The target was a DUF2789 domain-containing protein.

Target sequence: MFEQQPTLQLLFQQLGLAAEAEAMEEFVTTHQLAQNVYLADAPFWSASQREFLQHRCDQDDEWAIIVDELNELLHTDAQYPLS

Starting binder sequence: SNRMRREIRRMIDRLRTAIFAPRIARFHIIKLAEFARQGYVEEVLEGADRVIEMWERKIERMREAGEPEETIRRAEELLRELEELRRVVEEKLR

All structures and binding effects described here were predicted by computation, not measured in a laboratory.

## Mutant 1: A to Y at position 21

Binder A21, in a loop, rested against the target's A21 and E25. For the A to Y mutant, predicted affinity fell sharply relative to the starting design, which remained the baseline. The mutant could not be placed reliably on the target, possibly because a site that suited a methyl group had little room for a ring.

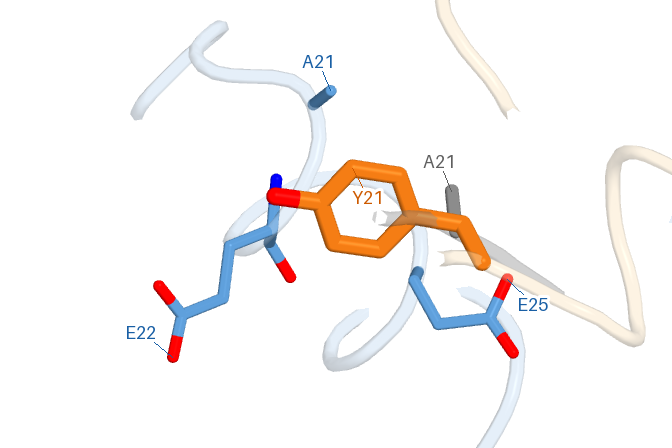
A to Y at position 21, with the old side chain in gray, the new one in orange, and target A21, E22 and E25 in blue. In every panel, a dashed line is a polar contact in that particular model; the text goes by what most predictions agree on, which may be fewer bonds.

## Mutant 2: I to A at position 24

Binder I24, in helix 2, lay against target M24 and L73 and made a backbone hydrogen bond to target E25. Shortening it to A was predicted to be highly detrimental to binding, and the baseline stood. No dependable bound arrangement emerged, which suggested that the nonpolar bulk of isoleucine helped seat the helix.

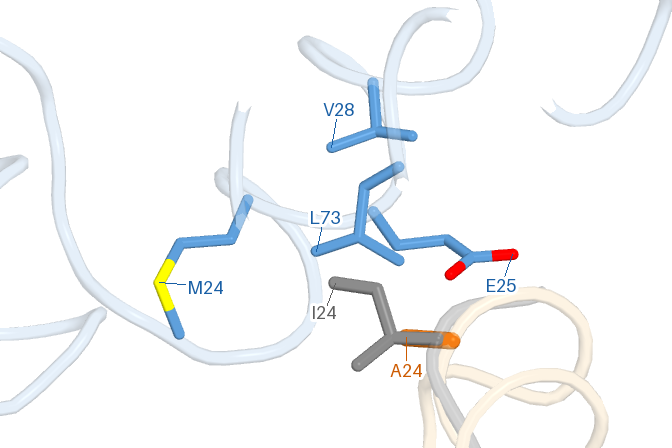
I to A at position 24, overlaid on the earlier design's pose, with target M24, E25, V28 and L73.

## Mutant 3: P to K at position 22

K replaced binder P22, which touched target E25 from the start of helix 2. Modelled affinity worsened, and P was kept. Although lysine might have paired with the glutamate, the binder's placement became uncertain. Proline restricts the backbone and often suits the first turn of a helix, so lost rigidity was a plausible cause.

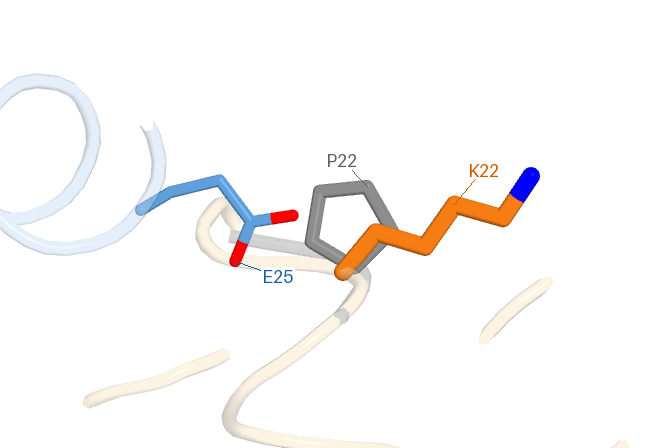
P to K at position 22, with target E25.

## Mutant 4: R to F at position 14

Binder R14, in helix 1, leaned on target L8. With F in its place, predicted affinity rose greatly, and the mutant became the baseline. The ring settled against target M24, while binder R10 gained contact with target T7, and binder I24 with target E25 and V28. A patch of leucine and methionine probably welcomed a hydrophobic ring more than a charged group, which is costly to withdraw from water.

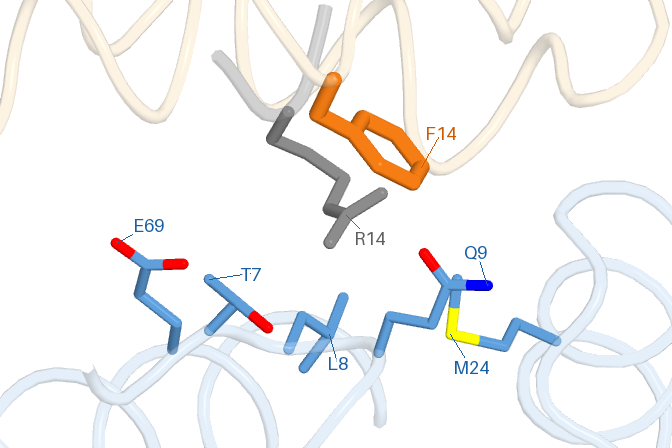
R to F at position 14, with target T7, L8, Q9, M24 and E69.

## Mutant 5: I to R at position 30

Binder I30, in helix 2, had no persistent contact with the target. Mutation to R was computed to be beneficial for binding and was carried forward with F14. The arginine only grazed target Y80. Binder R23 lost a hydrogen bond to target T76, and binder E7 came near the like charge of target E69. These contacts did not explain the gain, though added positive charge may have suited the acidic target.

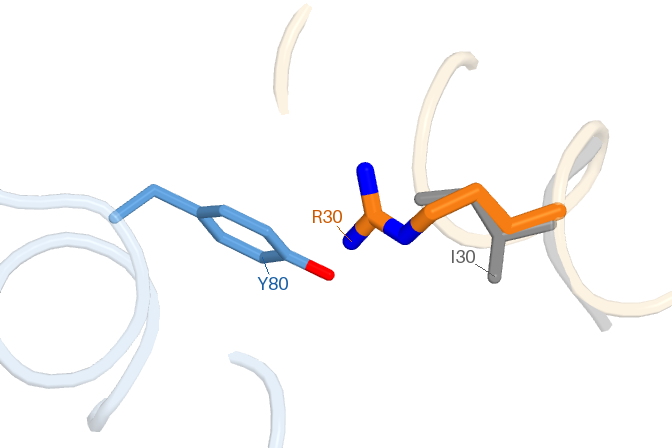
I to R at position 30, with target Y80.

## Mutant 6: I to F at position 12

F replaced binder I12, a helix 1 residue with no regular partner on the target. Predicted affinity was essentially maintained, and the baseline was unchanged. Binder F14 picked up a contact with target A21, but F12 itself stayed out of the interface, which probably accounted for the lack of effect.

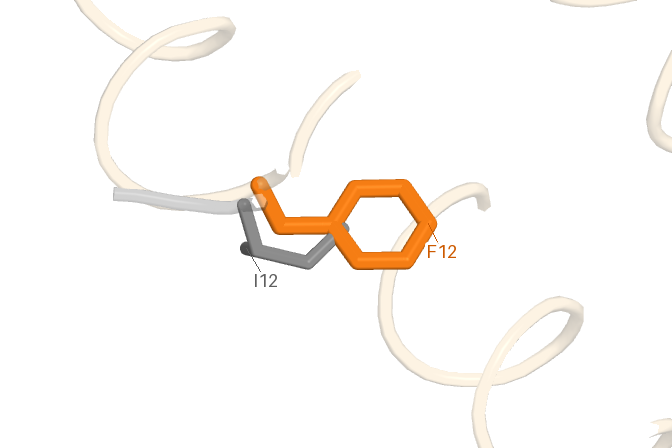
I to F at position 12, with no target residue near enough to be drawn.

## Mutant 7: R to H at position 23

Binder R23, in helix 2, formed a salt bridge with target D77, lay against V28 and made a backbone hydrogen bond to E25. For the R to H mutant, expected affinity fell relative to the baseline, so R stayed. Histidine kept the backbone bond, added hydrogen bonding to target E25 and nestled against E25 and T29, but reached neither V28 nor D77. The shorter, largely neutral side chain apparently could not replace arginine's length and charge.

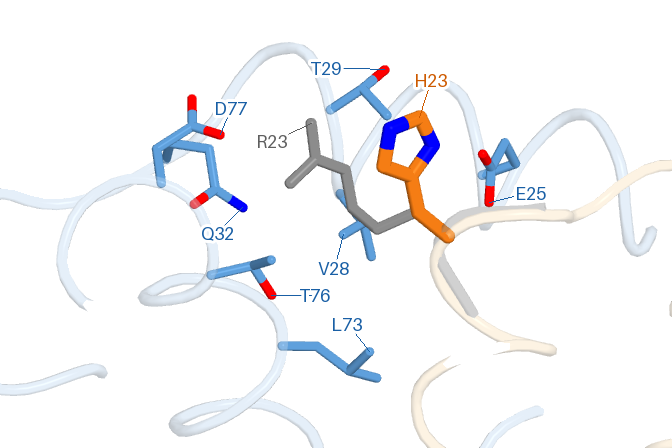
R to H at position 23, with target E25, V28, T29, Q32, L73, T76 and D77.

## Mutant 8: A to Y at position 21, with F14 and R30

In the baseline carrying F14 and R30, the binder's loop residue A21 still sat against target A21 and E25. Mutation to Y was again predicted to be strongly detrimental to binding and was not retained. The tyrosine touched target A21, E22 and E25, but the binder shifted. Some contacts formed elsewhere, while binder R6 lost its salt bridge to target E62 and binder R10 left target T7. The ring seemed to fit only by displacing the rest of the interface.

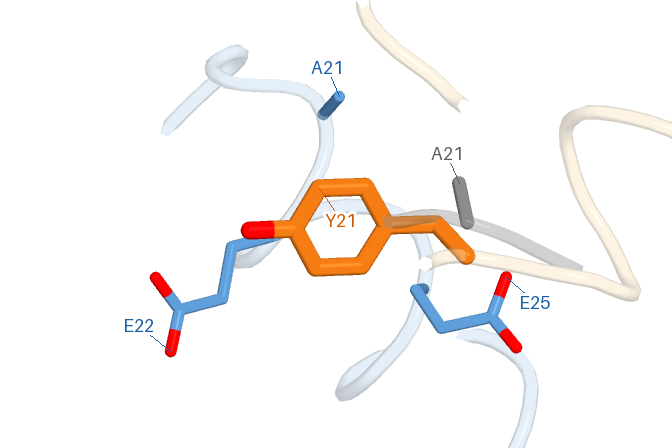
A to Y at position 21, with target A21, E22 and E25.

## Mutant 9: K to R at position 31

R replaced binder K31, which formed a salt bridge from helix 2 to target E72. Computed affinity held about steady, and the baseline kept K. The arginine gave up that bridge and merely brushed target E69, while binder R23 regained its hydrogen bond to target T76. Either these changes offset each other or the bridge had contributed little.

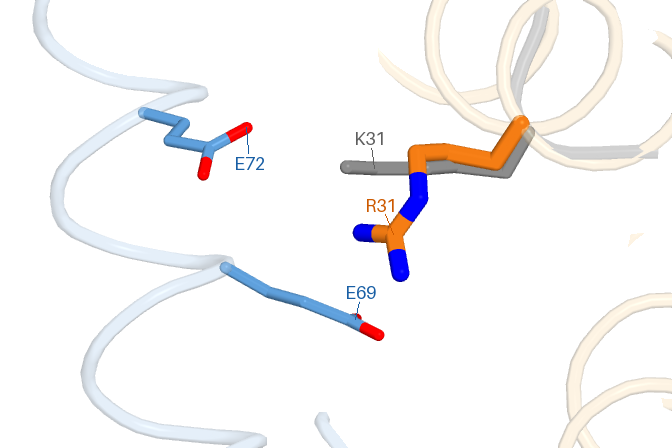
K to R at position 31, with target E69 and E72.

## Mutant 10: R to Y at position 10

In the baseline, binder R10 of helix 1 lay along target T7 and I66 and formed a salt bridge with E69. For the R to Y mutant, predicted affinity dropped steeply, and R was retained. The tyrosine touched all of these residues and hydrogen-bonded to target E69 and the backbone of L8, and further contacts appeared elsewhere. The likeliest cost was the missing charge beside E69, for which neutral hydrogen bonds appeared to be a poor substitute.

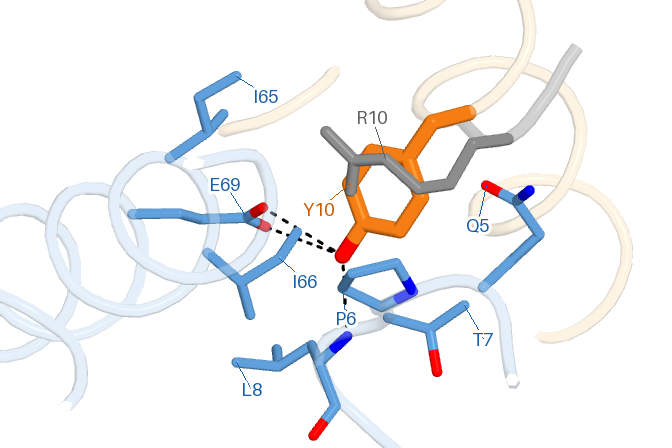
R to Y at position 10, with target Q5, P6, T7, L8, I65, I66 and E69.

## Mutant 11: I to A at position 24, with F14 and R30

Binder I24 by now contacted target M24, E25, V28 and L73, besides making its backbone hydrogen bond to E25. Truncation to A was severely detrimental to modelled binding, and the baseline stood. Of the residue's contacts only the backbone bond survived, and the binder moved on the target. As with mutant 2, a methyl group seemed too small to fill this hydrophobic site.

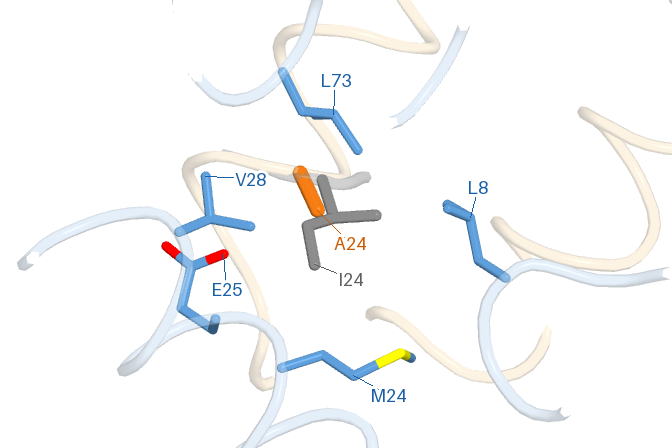
I to A at position 24, with target L8, M24, E25, V28 and L73.

## Mutant 12: H to Y at position 28

Y replaced binder H28 in helix 2, which had hydrogen-bonded to target E69 in the starting design but had no lasting contact in the baseline. Predicted affinity improved, and Y28 joined F14 and R30 in a new baseline. The tyrosine lay against E69 and hydrogen-bonded to it, while binder F14 gained contact with target A21, and binder I24 with target L8. The longer side chain probably spanned a gap that histidine no longer bridged.

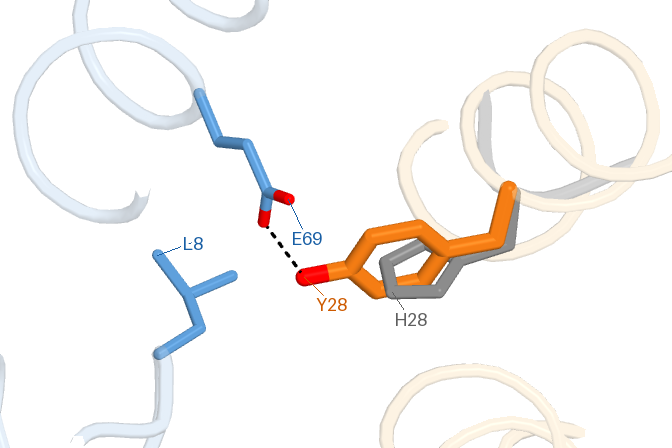
H to Y at position 28, with target L8 and E69.

## Mutant 13: F to R at position 14

Binder F14 covered target A21 and M24 from helix 1. When it was returned to R, computed affinity fell far below that of the baseline, so F remained. The arginine formed a salt bridge with target E69, but binder R10 lost contact with target T7 and I66, and binder R6 lost its bridge to target E62. Together with mutant 4, this suggested that hydrophobic contact was worth more here than an ion pair.

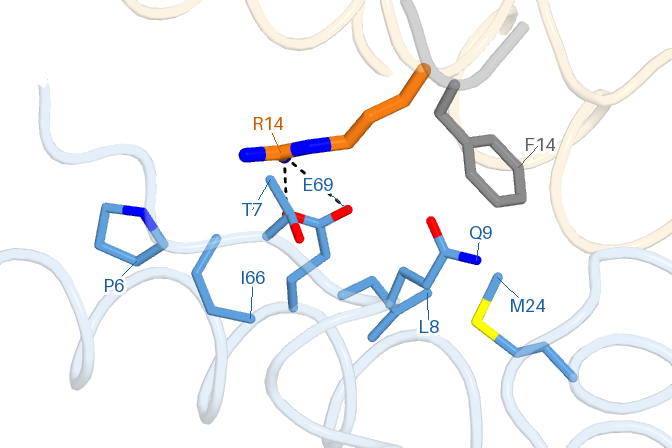
F to R at position 14, with target P6, T7, L8, Q9, M24, I66 and E69.

## Mutant 14: A to R at position 21

The binder's loop residue A21 sat against target A21 and E25. Mutation to R was predicted to be very detrimental to binding and was set aside. Arginine touched the same residues without forming a salt bridge, and binder F14, F20 and P22 lost their respective contacts with target A21, E22 and E25. As with tyrosine, bulk seemed to prevent a close fit, despite the acidic neighbors.

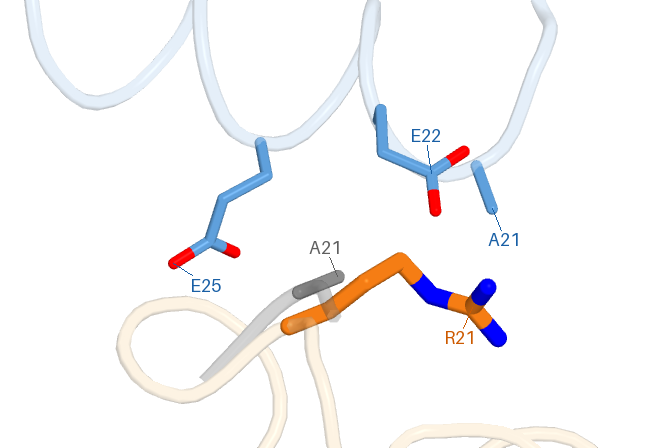
A to R at position 21, with target A21, E22 and E25.

## Mutant 15: T to V at position 17

V replaced binder T17, which made glancing contact with target A21 from helix 1. Expected affinity was roughly maintained, and T was kept. Valine met the same residue just as lightly, so exchanging a hydroxyl for a methyl group probably mattered little at this margin of the interface.

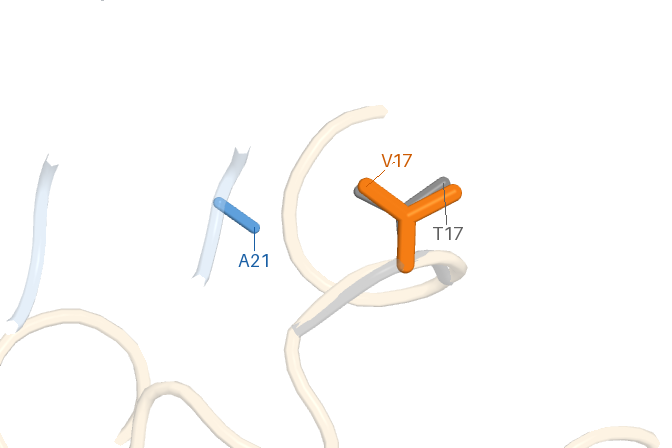
T to V at position 17, with target A21.

## Mutant 16: I to L at position 24

Binder I24 fitted among target L8, M24, V28 and L73, with its backbone hydrogen bond to E25. For the I to L mutant, predicted affinity stayed about level, and the baseline kept I. Leucine traded contact with target L8 for contact with E25 and preserved the rest, while binder E7 met target I65. Set beside the alanine mutants, this implied that hydrophobic volume mattered more than the position of the branch.

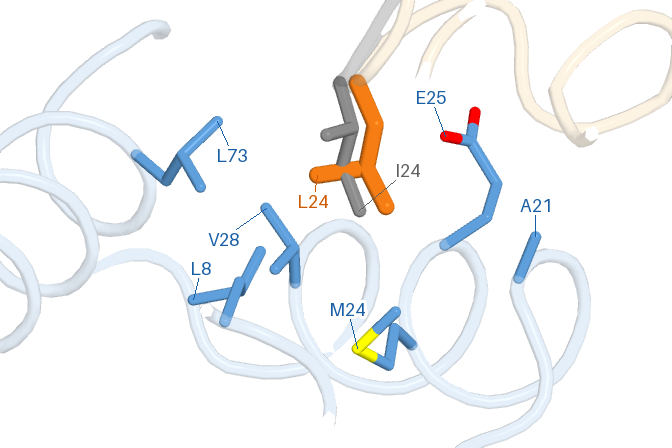
I to L at position 24, with target L8, A21, M24, E25, V28 and L73.

## What the target favored

The best design was mutant 12, which combined R to F at position 14, H to Y at position 28 and I to R at position 30. It was predicted to bind far better than the starting design, and its interface was modelled with confidence.

Final binder sequence: SNRMRREIRRMIDFLRTAIFAPRIARFYIRKLAEFARQGYVEEVLEGADRVIEMWERKIERMREAGEPEETIRRAEELLRELEELRRVVEEKLR

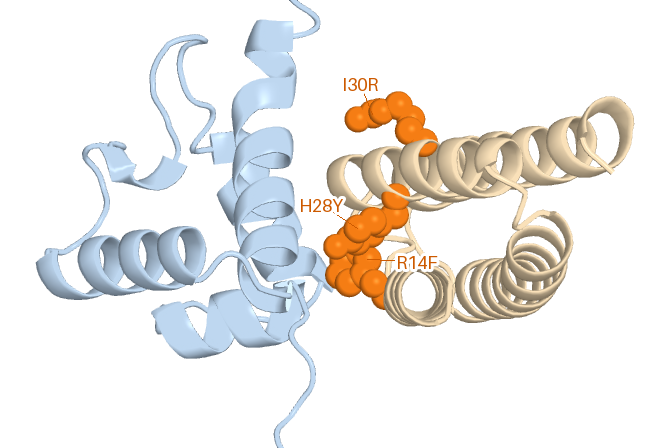
The final complex, with the target in pale blue, the binder in pale orange, and side chains that differ from the start as orange spheres.

The predictions favored hydrophobic anchors: F at binder position 14, over target A21 and M24, and I or L at position 24, against target M24, V28 and L73. Around these, they favored long side chains that reached the target's acids, with binder R10 and Y28 meeting target E69 and binder R23 meeting target D77. The turn into helix 2 fared best with a small A21 and a rigid P22. Binder R30 helped for reasons the contacts left unclear, while the mutations tried at positions 12, 17 and 31 made little difference.

The predictions argued against bulk at binder position 21, lysine at 22, truncation at 24, and replacing R10 with Y or R23 with H. Positive charge was no general remedy, even on this acidic target: arginine was favored at positions 10, 23 and 30, but strongly disfavored at the hydrophobic site of position 14 and the close-fitting site of position 21.